# Varying a nanobody against a bacterial nucleotidyl transferase domain

A phenylalanine sits on a helix just after an aspartate and a lysine, a large oily ring beside two charges. It belongs to a bacterial polymerase nucleotidyl transferase domain-containing protein, the target of this nanobody. Every structure and outcome here is computed, and none comes from an assay.

Target sequence: MISEQTIQQAAHLLGEAAKPAKVILFGSYARGDARESSDLDFLVIEPELRDKFNEMVRLRQVLRPLRVPVDILVYSQEEINQQQGACSTAVYWALREGRVLYDTAH

Starting nanobody: QVQLVESGGGLVQPGGSLRLSCVASGFTLPGDSIKFMGWFRQAPGKEREGLSLIYWRLGGNTSYSDSVKGRFTISRDNAKNTVYLQMNSLKPEDTAVYYCVANVRVGGELEFYWGQGTQVTVSS

A model of the two together, with the target as the first chain:
Amino acid sequence: MISEQTIQQAAHLLGEAAKPAKVILFGSYARGDARESSDLDFLVIEPELRDKFNEMVRLRQVLRPLRVPVDILVYSQEEINQQQGACSTAVYWALREGRVLYDTAH
Amino acid sequence: QVQLVESGGGLVQPGGSLRLSCVASGFTLPGDSIKFMGWFRQAPGKEREGLSLIYWRLGGNTSYSDSVKGRFTISRDNAKNTVYLQMNSLKPEDTAVYYCVANVRVGGELEFYWGQGTQVTVSS
């Protein structure tokens, strides 16, 4: 099981690397039903974003020293705004049940 | 170790179609598994561009960049550890080396693996 201290450290590293950004923990660790095999799931929201796929790769490299299984979704604020009320399963649940751990988007 | 092998590139006329394939292999440990696979491309003198991803577990959720949405379709065959990119309505601007990427759980860690790339050339 990944500790709360490690989770907070990961969110901080992501936020600092992506700032201005909002970092949301979601999935099993946010719900409190994580298992030993569970991944950390983060949603990173950036006000402006040129290439979300390259950013996802970059942010994964930032977390590599922690040696934890992590999944990172990256979206622009505009993409998030367009998805409010929409059925994009991962983003929908991240916004509904996620924990905001880093927020410098404002 | 995990390896990705792309195929299906080549020369095609504008408006034509190609289908790229990428096979992931080299899994050595119980529990090694693909989280997602996808496609990037890089044209001469340009930055690498992400095109599409497909998740292995989440009902096959897909994502596309705006530059290819509506023309390219990503799909998968989980039994073969293979991802496909169907490319329709190809334009000269699609000329690039196309790379397969996989995010794979190996020994309790998630790592990115990249293929060597396959050339796609769109010209008259």
């Amino acid at each position: 099981m990944i500790s709360e201290q490690t989770i907070q450290q990961a969110a901080h590293l992501l936020g600092e690397a992506a700032k201005p950004a909002k970092v949301i923990l979601f999935g099993s660790y946010a719900r409190g039903d994580a298992r030993e095999s569970s991944d950390l799931d983060f949603l990173v929201i950036e006000p402006e974003l040129r290439d979300k796929f390259n950013e996802m790769v970059r942010l994964r490299q930032v977390l590599r020293p922690l040696r934890v299984p992590v999944d990172i979704l990256v979206y622009s604020q505009e993409e998030i705004n367009q998805q409010q009320g929409a059925c994009s399963t991962a983003v929908y649940w991240a916004l509904r049940e996620g924990r905001v751990l880093y927020d410098t988007a404002h | 170790q995990v390896q990705l092998v792309e195929s299906g590139g080549g020369l095609v006329q504008p408006g034509g179609s190609l289908r790229l394939s990428c096979v992931a292999s080299g899994f050595t440990l119980p529990g090694d598994s693909i989280k997602f696979m996808g496609w990037f491309r890089q044209a001469p003198g340009k930055e690498r561009e992400g095109l599409s991803l497909i998740y292995w577990r989440l009902g096959g959720n897909t994502s596309y960049s705006d530059s290819v949405k509506g023309r390219f379709t990503i799909s998968r065959d989980n039994a073969k550890n293979t991802v496909y990119l169907q490319m329709n309505s190809l334009k000269p601007e699609d000329t690039a080396v196309y790379y397969c990427v996989a995010n794979v759980r190996v020994g309790g860690e998630l790592e990115f693996y990249w293929g060597q790339g396959t050339q796609v050339t769109v010209s008259s």

Each step mutates the template, meaning the best nanobody so far, and is compared with it.

## Step 1: serine in place of Arg105

What does a small polar residue do at this CDR3 position?

Prediction: The variant ranks worse. Arg105 forms a salt bridge with target Asp39 and rests against target Pro69. With serine no reliable pose emerges, perhaps because it is too short to reach that surface.

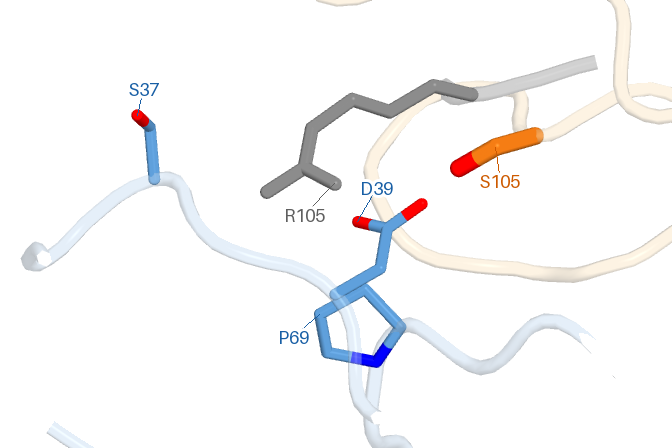
Serine (orange) in place of Arg105 (gray), with target Ser37, Asp39 and Pro69 in blue. Dashes in these pictures mark polar contacts in a single prediction; the description keeps to bonds found in a majority of the models.

## Step 2: glycine in place of Glu111

What follows from removing this CDR3 side chain?

Prediction: The mutation is expected to hurt. Glu111 pairs with target Arg64, while the glycine variant cannot be placed confidently. Lost charge and a looser backbone are both plausible causes.

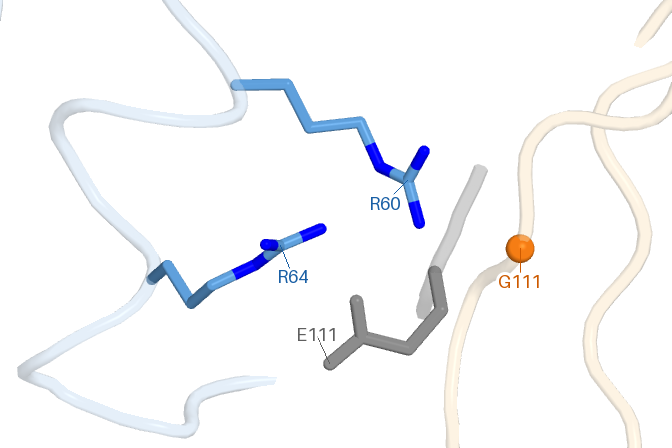
Glycine in place of Glu111, near target Arg60 and Arg64.

## Step 3: tyrosine in place of Phe112

How does an added hydroxyl affect this CDR3 ring?

Prediction: The design ranks far worse. Phe112 lies against Val57 and Arg60 on the target helix. Tyrosine leaves the pose uncertain, suggesting that its hydroxyl lacks room or a partner.

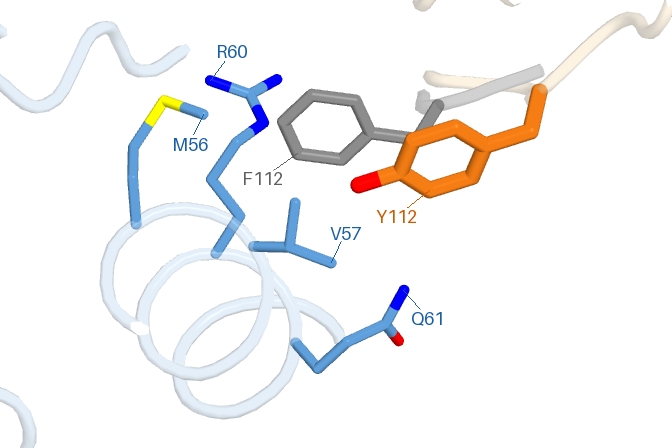
Tyrosine in place of Phe112, beside target Val57 and Arg60.

## Step 4: asparagine in place of Leu110

What happens when a hydrophobic CDR3 residue turns polar?

Prediction: The modelled interface improves greatly. Leucine leans on target Pro69 and Val70, whereas asparagine hydrogen bonds to target Asp39, Asp71 and the Val70 backbone. A small amide seems to suit these polar groups. Binder Arg105 also gains a bond to the target's Ser37 backbone, while binder Lys35 stops packing against Asp71. This becomes the template.

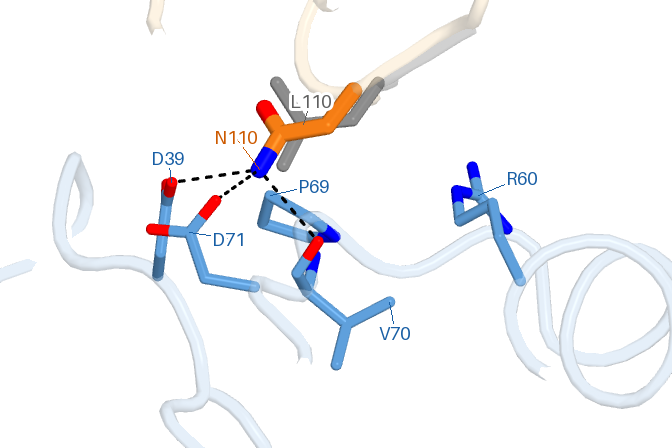
Asparagine in place of Leu110, with target Asp39, Pro69, Val70 and Asp71.

## Step 5: tryptophan in place of Glu109

How does a large ring compare with a charge in CDR3?

Prediction: The ranking is about level, and Glu109 stays. Glutamate forms a salt bridge with target Arg67, while tryptophan lies along target Arg67 and Val68. Added packing may offset the lost charge pair.

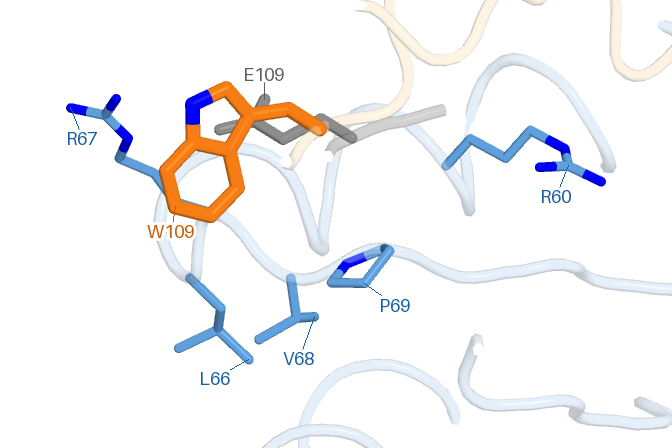
Tryptophan in place of Glu109, beside target Arg67 and Val68.

## Step 6: leucine in place of Tyr55, isoleucine in place of Gly108

What do branched side chains bring to CDR2 and CDR3?

Prediction: Little changes, and neither is kept. Tyr55 packs against target Leu73, while leucine only grazes target Met56. Position 108 skims the target loop around Pro69 either way. Binder Arg57 gains salt bridges to target Asp41 and Asp71 as binder Lys35 loses its bridge to Asp71, possibly an even trade.

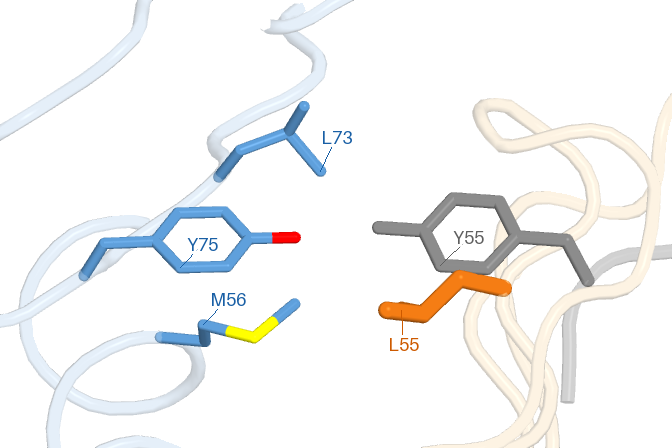
Leucine in place of Tyr55, with target Met56, Leu73 and Tyr75.

## Step 7: asparagine in place of Phe112

Does a small amide suit this position?

Prediction: It is computed to be highly unfavorable. The ring that covers target Val57 and Arg60 is gone, and no dependable pose remains. Asparagine is probably too small and polar for that patch.

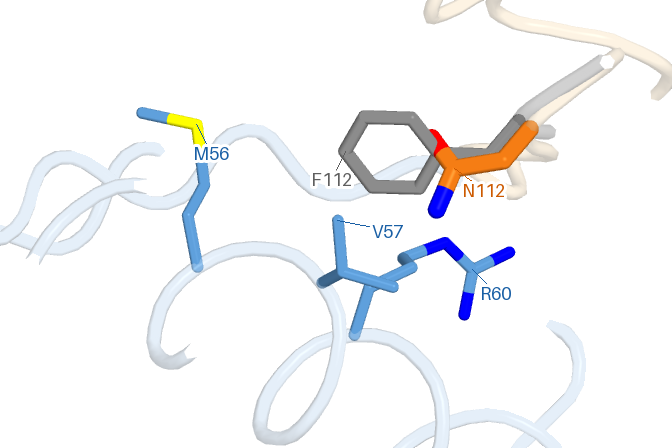
Asparagine in place of Phe112, laid onto the earlier pose, with target Met56, Val57 and Arg60.

## Step 8: tyrosine in place of Thr62

What does extra bulk do here in CDR2?

Prediction: The variant ranks about the same, and Thr62 stays. Neither residue keeps lasting contact with the target, which likely explains the indifference.

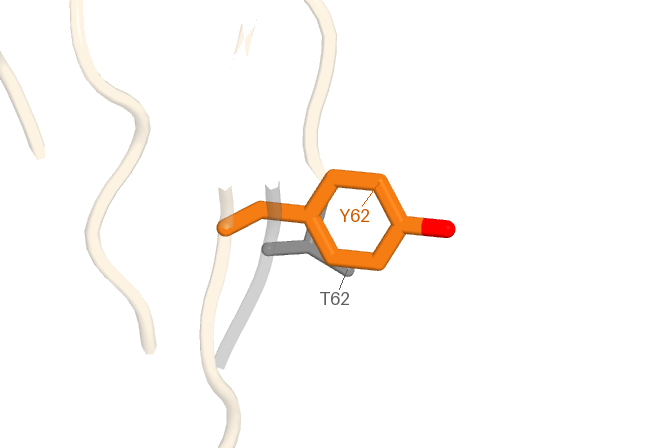
Tyrosine in place of Thr62, with no target residue close enough to draw.

## Step 9: glutamate in place of Gly108, valine in place of Asn110

How does CDR3 fare with a new acid and a small hydrophobic residue?

Prediction: The modelled interface deteriorates. Glu108, like glycine, only brushes the target loop. Val110 touches target Arg60 and Pro69 and bonds to Arg60 through its backbone, but lacks asparagine's bonds to target Asp39, Val70 and Asp71. That loss may be the cause, though neither mutation is tested alone.

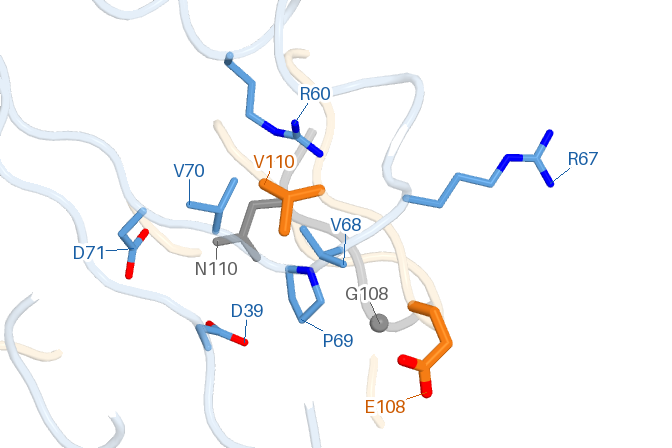
Valine in place of Asn110 and glutamate in place of Gly108, with target Asp39, Arg60, Pro69 and Asp71.

## Step 10: histidine in place of Leu53, leucine in place of Arg105

What if CDR2 gains a polar ring while CDR3 drops a charge?

Prediction: The pair ranks far worse. His53 keeps leucine's contacts with target Phe53 and Met56 and adds Lys52, but Leu105 holds none of arginine's contacts with target Ser37, Asp39 and Pro69. The pose shifts, and binder Trp114 leaves target Val57. Either mutation could be responsible.

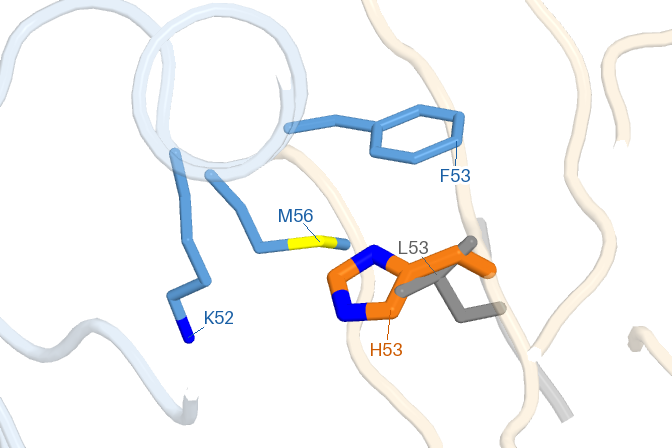
Histidine in place of Leu53, with target Lys52, Phe53 and Met56.

## Step 11: valine in place of Phe112

How does a smaller hydrophobic side chain compare with the ring?

Prediction: Valine is expected to hurt badly. It reaches target Val57 but not Arg60, and binder Phe36 loses target Met56, although binder Tyr55 gains contacts. Together with tyrosine and asparagine, this suggests the position needs both bulk and a nonpolar surface.

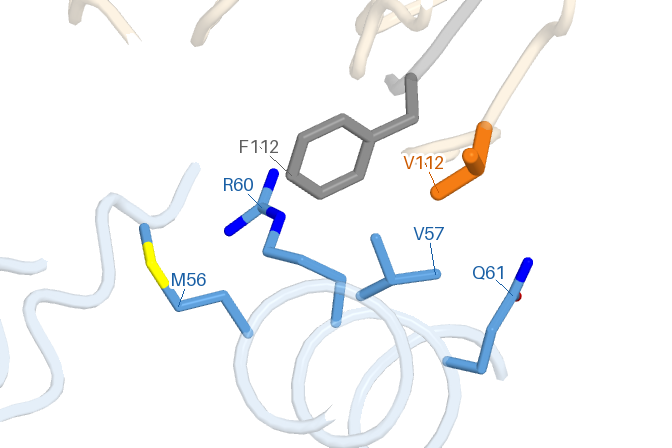
Valine in place of Phe112, near target Met56, Val57 and Arg60.

## Step 12: aspartate in place of Leu53, arginine in place of Asn103

What do new charges in CDR2 and CDR3 do?

Prediction: The modelled interface deteriorates sharply. In the template, Leu53 meets target Phe53 and Met56, and Asn103 scarcely reaches target Asp71. The variant has no trustworthy pose. Burying an acid against oily residues is probably costly, but the arginine may contribute.

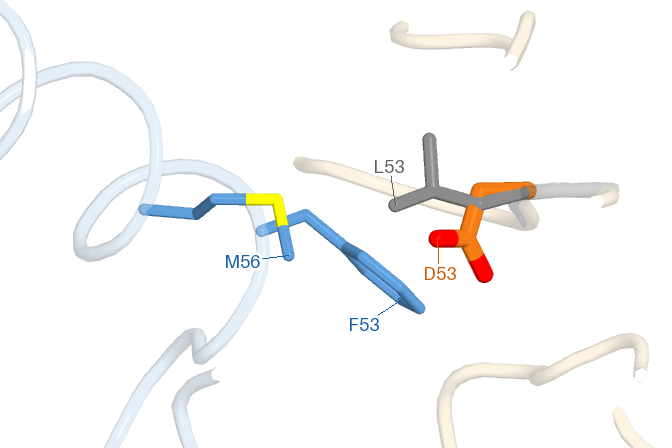
Aspartate in place of Leu53, laid onto the earlier pose, with target Phe53 and Met56.

## Step 13: threonine in place of Leu53

What about a smaller, uncharged residue on its own?

Prediction: This ranks far worse. Leucine's fit against target Phe53 and Met56 gives way to an uncertain pose. All three replacements tried are more polar, which points to a need for hydrophobic packing.

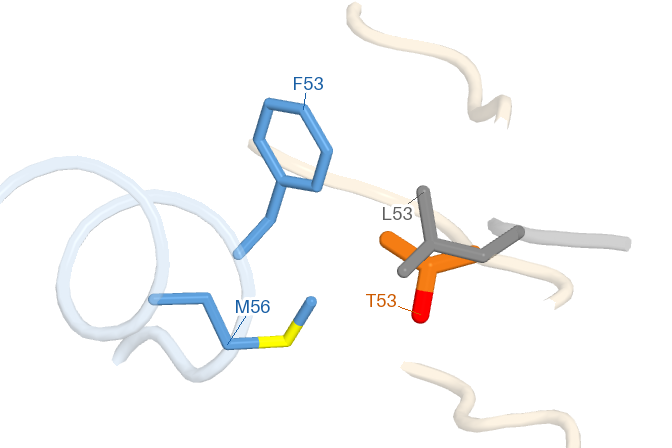
Threonine in place of Leu53, beside target Phe53 and Met56.

## Step 14: methionine in place of Gly108, isoleucine in place of Asn110

How does an oilier CDR3 fare?

Prediction: The pair is computed to be unfavorable. Met108 sits more firmly on target Pro69 than glycine does. Ile110 meets target Pro69 and Val70, and its backbone bonds to target Arg60. This apparently fails to repay the loss of asparagine's hydrogen bonds, though the two effects are not separated.

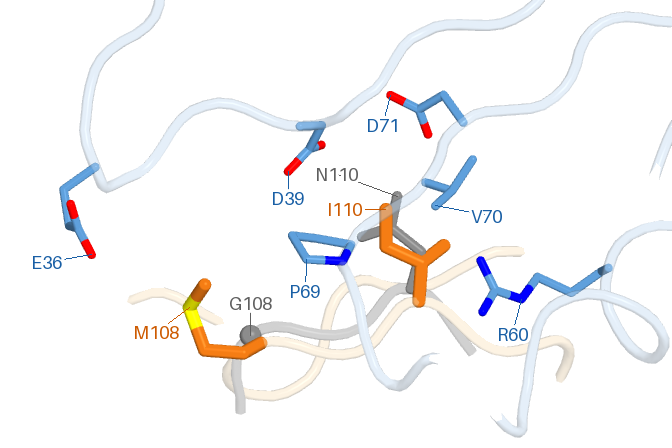
Isoleucine in place of Asn110 and methionine in place of Gly108, with target Arg60, Pro69 and Val70.

## Step 15: leucine in place of Asn61, phenylalanine in place of Arg105

What if CDR2 and CDR3 each gain a hydrophobic residue?

Prediction: The design ranks far better and becomes the template. Leu61 reaches target Leu73, where asparagine has no stable contact. Phe105 gives up arginine's links to target Ser37 and Asp39 and spreads across target Arg67, Val68 and Pro69. Binder Arg57 now pairs with Asp39, though binder Asn110 loses its bond to target Val70. Broader packing plausibly explains the gain, but neither mutation can be credited alone.

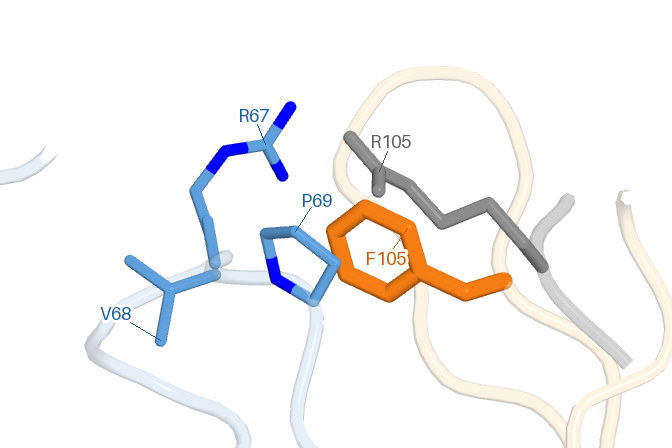
Phenylalanine in place of Arg105, the old binder laid onto the new pose, with target Arg67, Val68 and Pro69.

## Step 16: arginine in place of Asn103, glutamine in place of Asn110

What do longer side chains do at these CDR3 positions?

Prediction: Together they are expected to hurt greatly. In this template both asparagines hydrogen bond to target Arg60. Arg103 brings its positive charge close to that arginine, and Gln110 merely rests on target Pro69. Repulsion and lost bonds probably both matter.

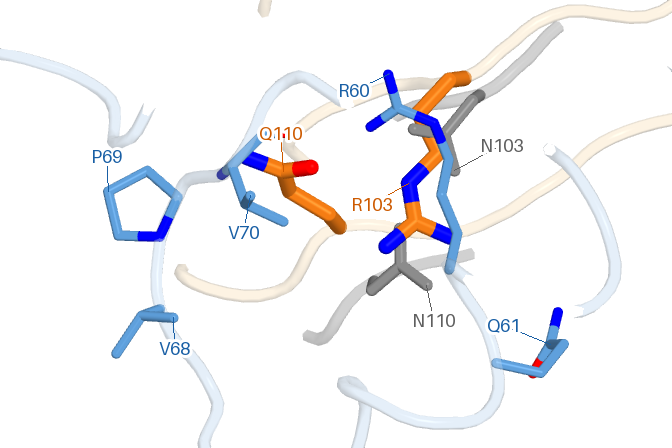
Glutamine in place of Asn110 and arginine in place of Asn103, with target Arg60 and Pro69.

## Step 17: glycine in place of Asn103

What happens with no side chain here?

Prediction: The modelled interface improves, and glycine is kept. Asparagine bonds to and packs against target Arg60, which glycine hardly contacts. However, the backbone of binder Val104 now bonds to Arg60, and binder Glu109 gains a salt bridge with target Arg64, although binder Phe112 loses contact with Arg60. The freed space may let the loop settle around that arginine.

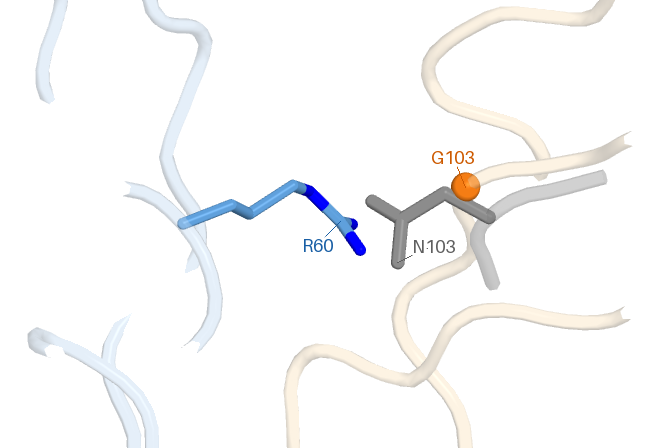
Glycine in place of Asn103, beside target Arg60.

## The final design

The best design ranks far better than the start and has a confidently predicted interface. It carries leucine in place of Asn61, glycine in place of Asn103, phenylalanine in place of Arg105 and asparagine in place of Leu110.

Final nanobody: QVQLVESGGGLVQPGGSLRLSCVASGFTLPGDSIKFMGWFRQAPGKEREGLSLIYWRLGGLTSYSDSVKGRFTISRDNAKNTVYLQMNSLKPEDTAVYYCVAGVFVGGENEFYWGQGTQVTVSS

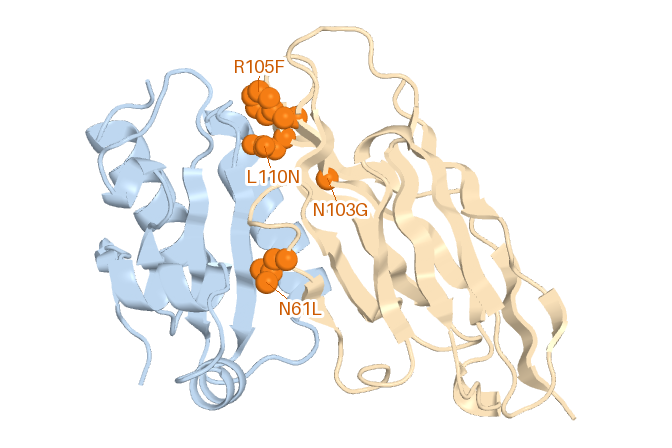
The final complex, target pale blue and binder pale orange, with side chains that differ from the start as orange spheres.

## What this target wants

The predictions favor hydrophobic cover on the target helix, with binder Leu53 against target Phe53 and binder Phe112 against target Val57. They also favor binder Leu61 and Phe105, tested as a pair, on target Leu73 and the loop from Arg67 to Pro69.

Around target Arg60, they prefer a compact CDR3 that offers hydrogen bonds, with glycine at 103 and asparagine at 110. Complementary charges complete the modelled interface: binder Glu111 meets target Arg64, and binder Arg57 meets target Asp39, Asp41 and Asp71.

They disfavor polar residues at binder position 53, smaller or more polar ones at 112, serine at 105 and glycine at 111. Designs with a hydrophobic or longer residue at 110, or arginine at 103, also rank worse, though mostly in paired mutations.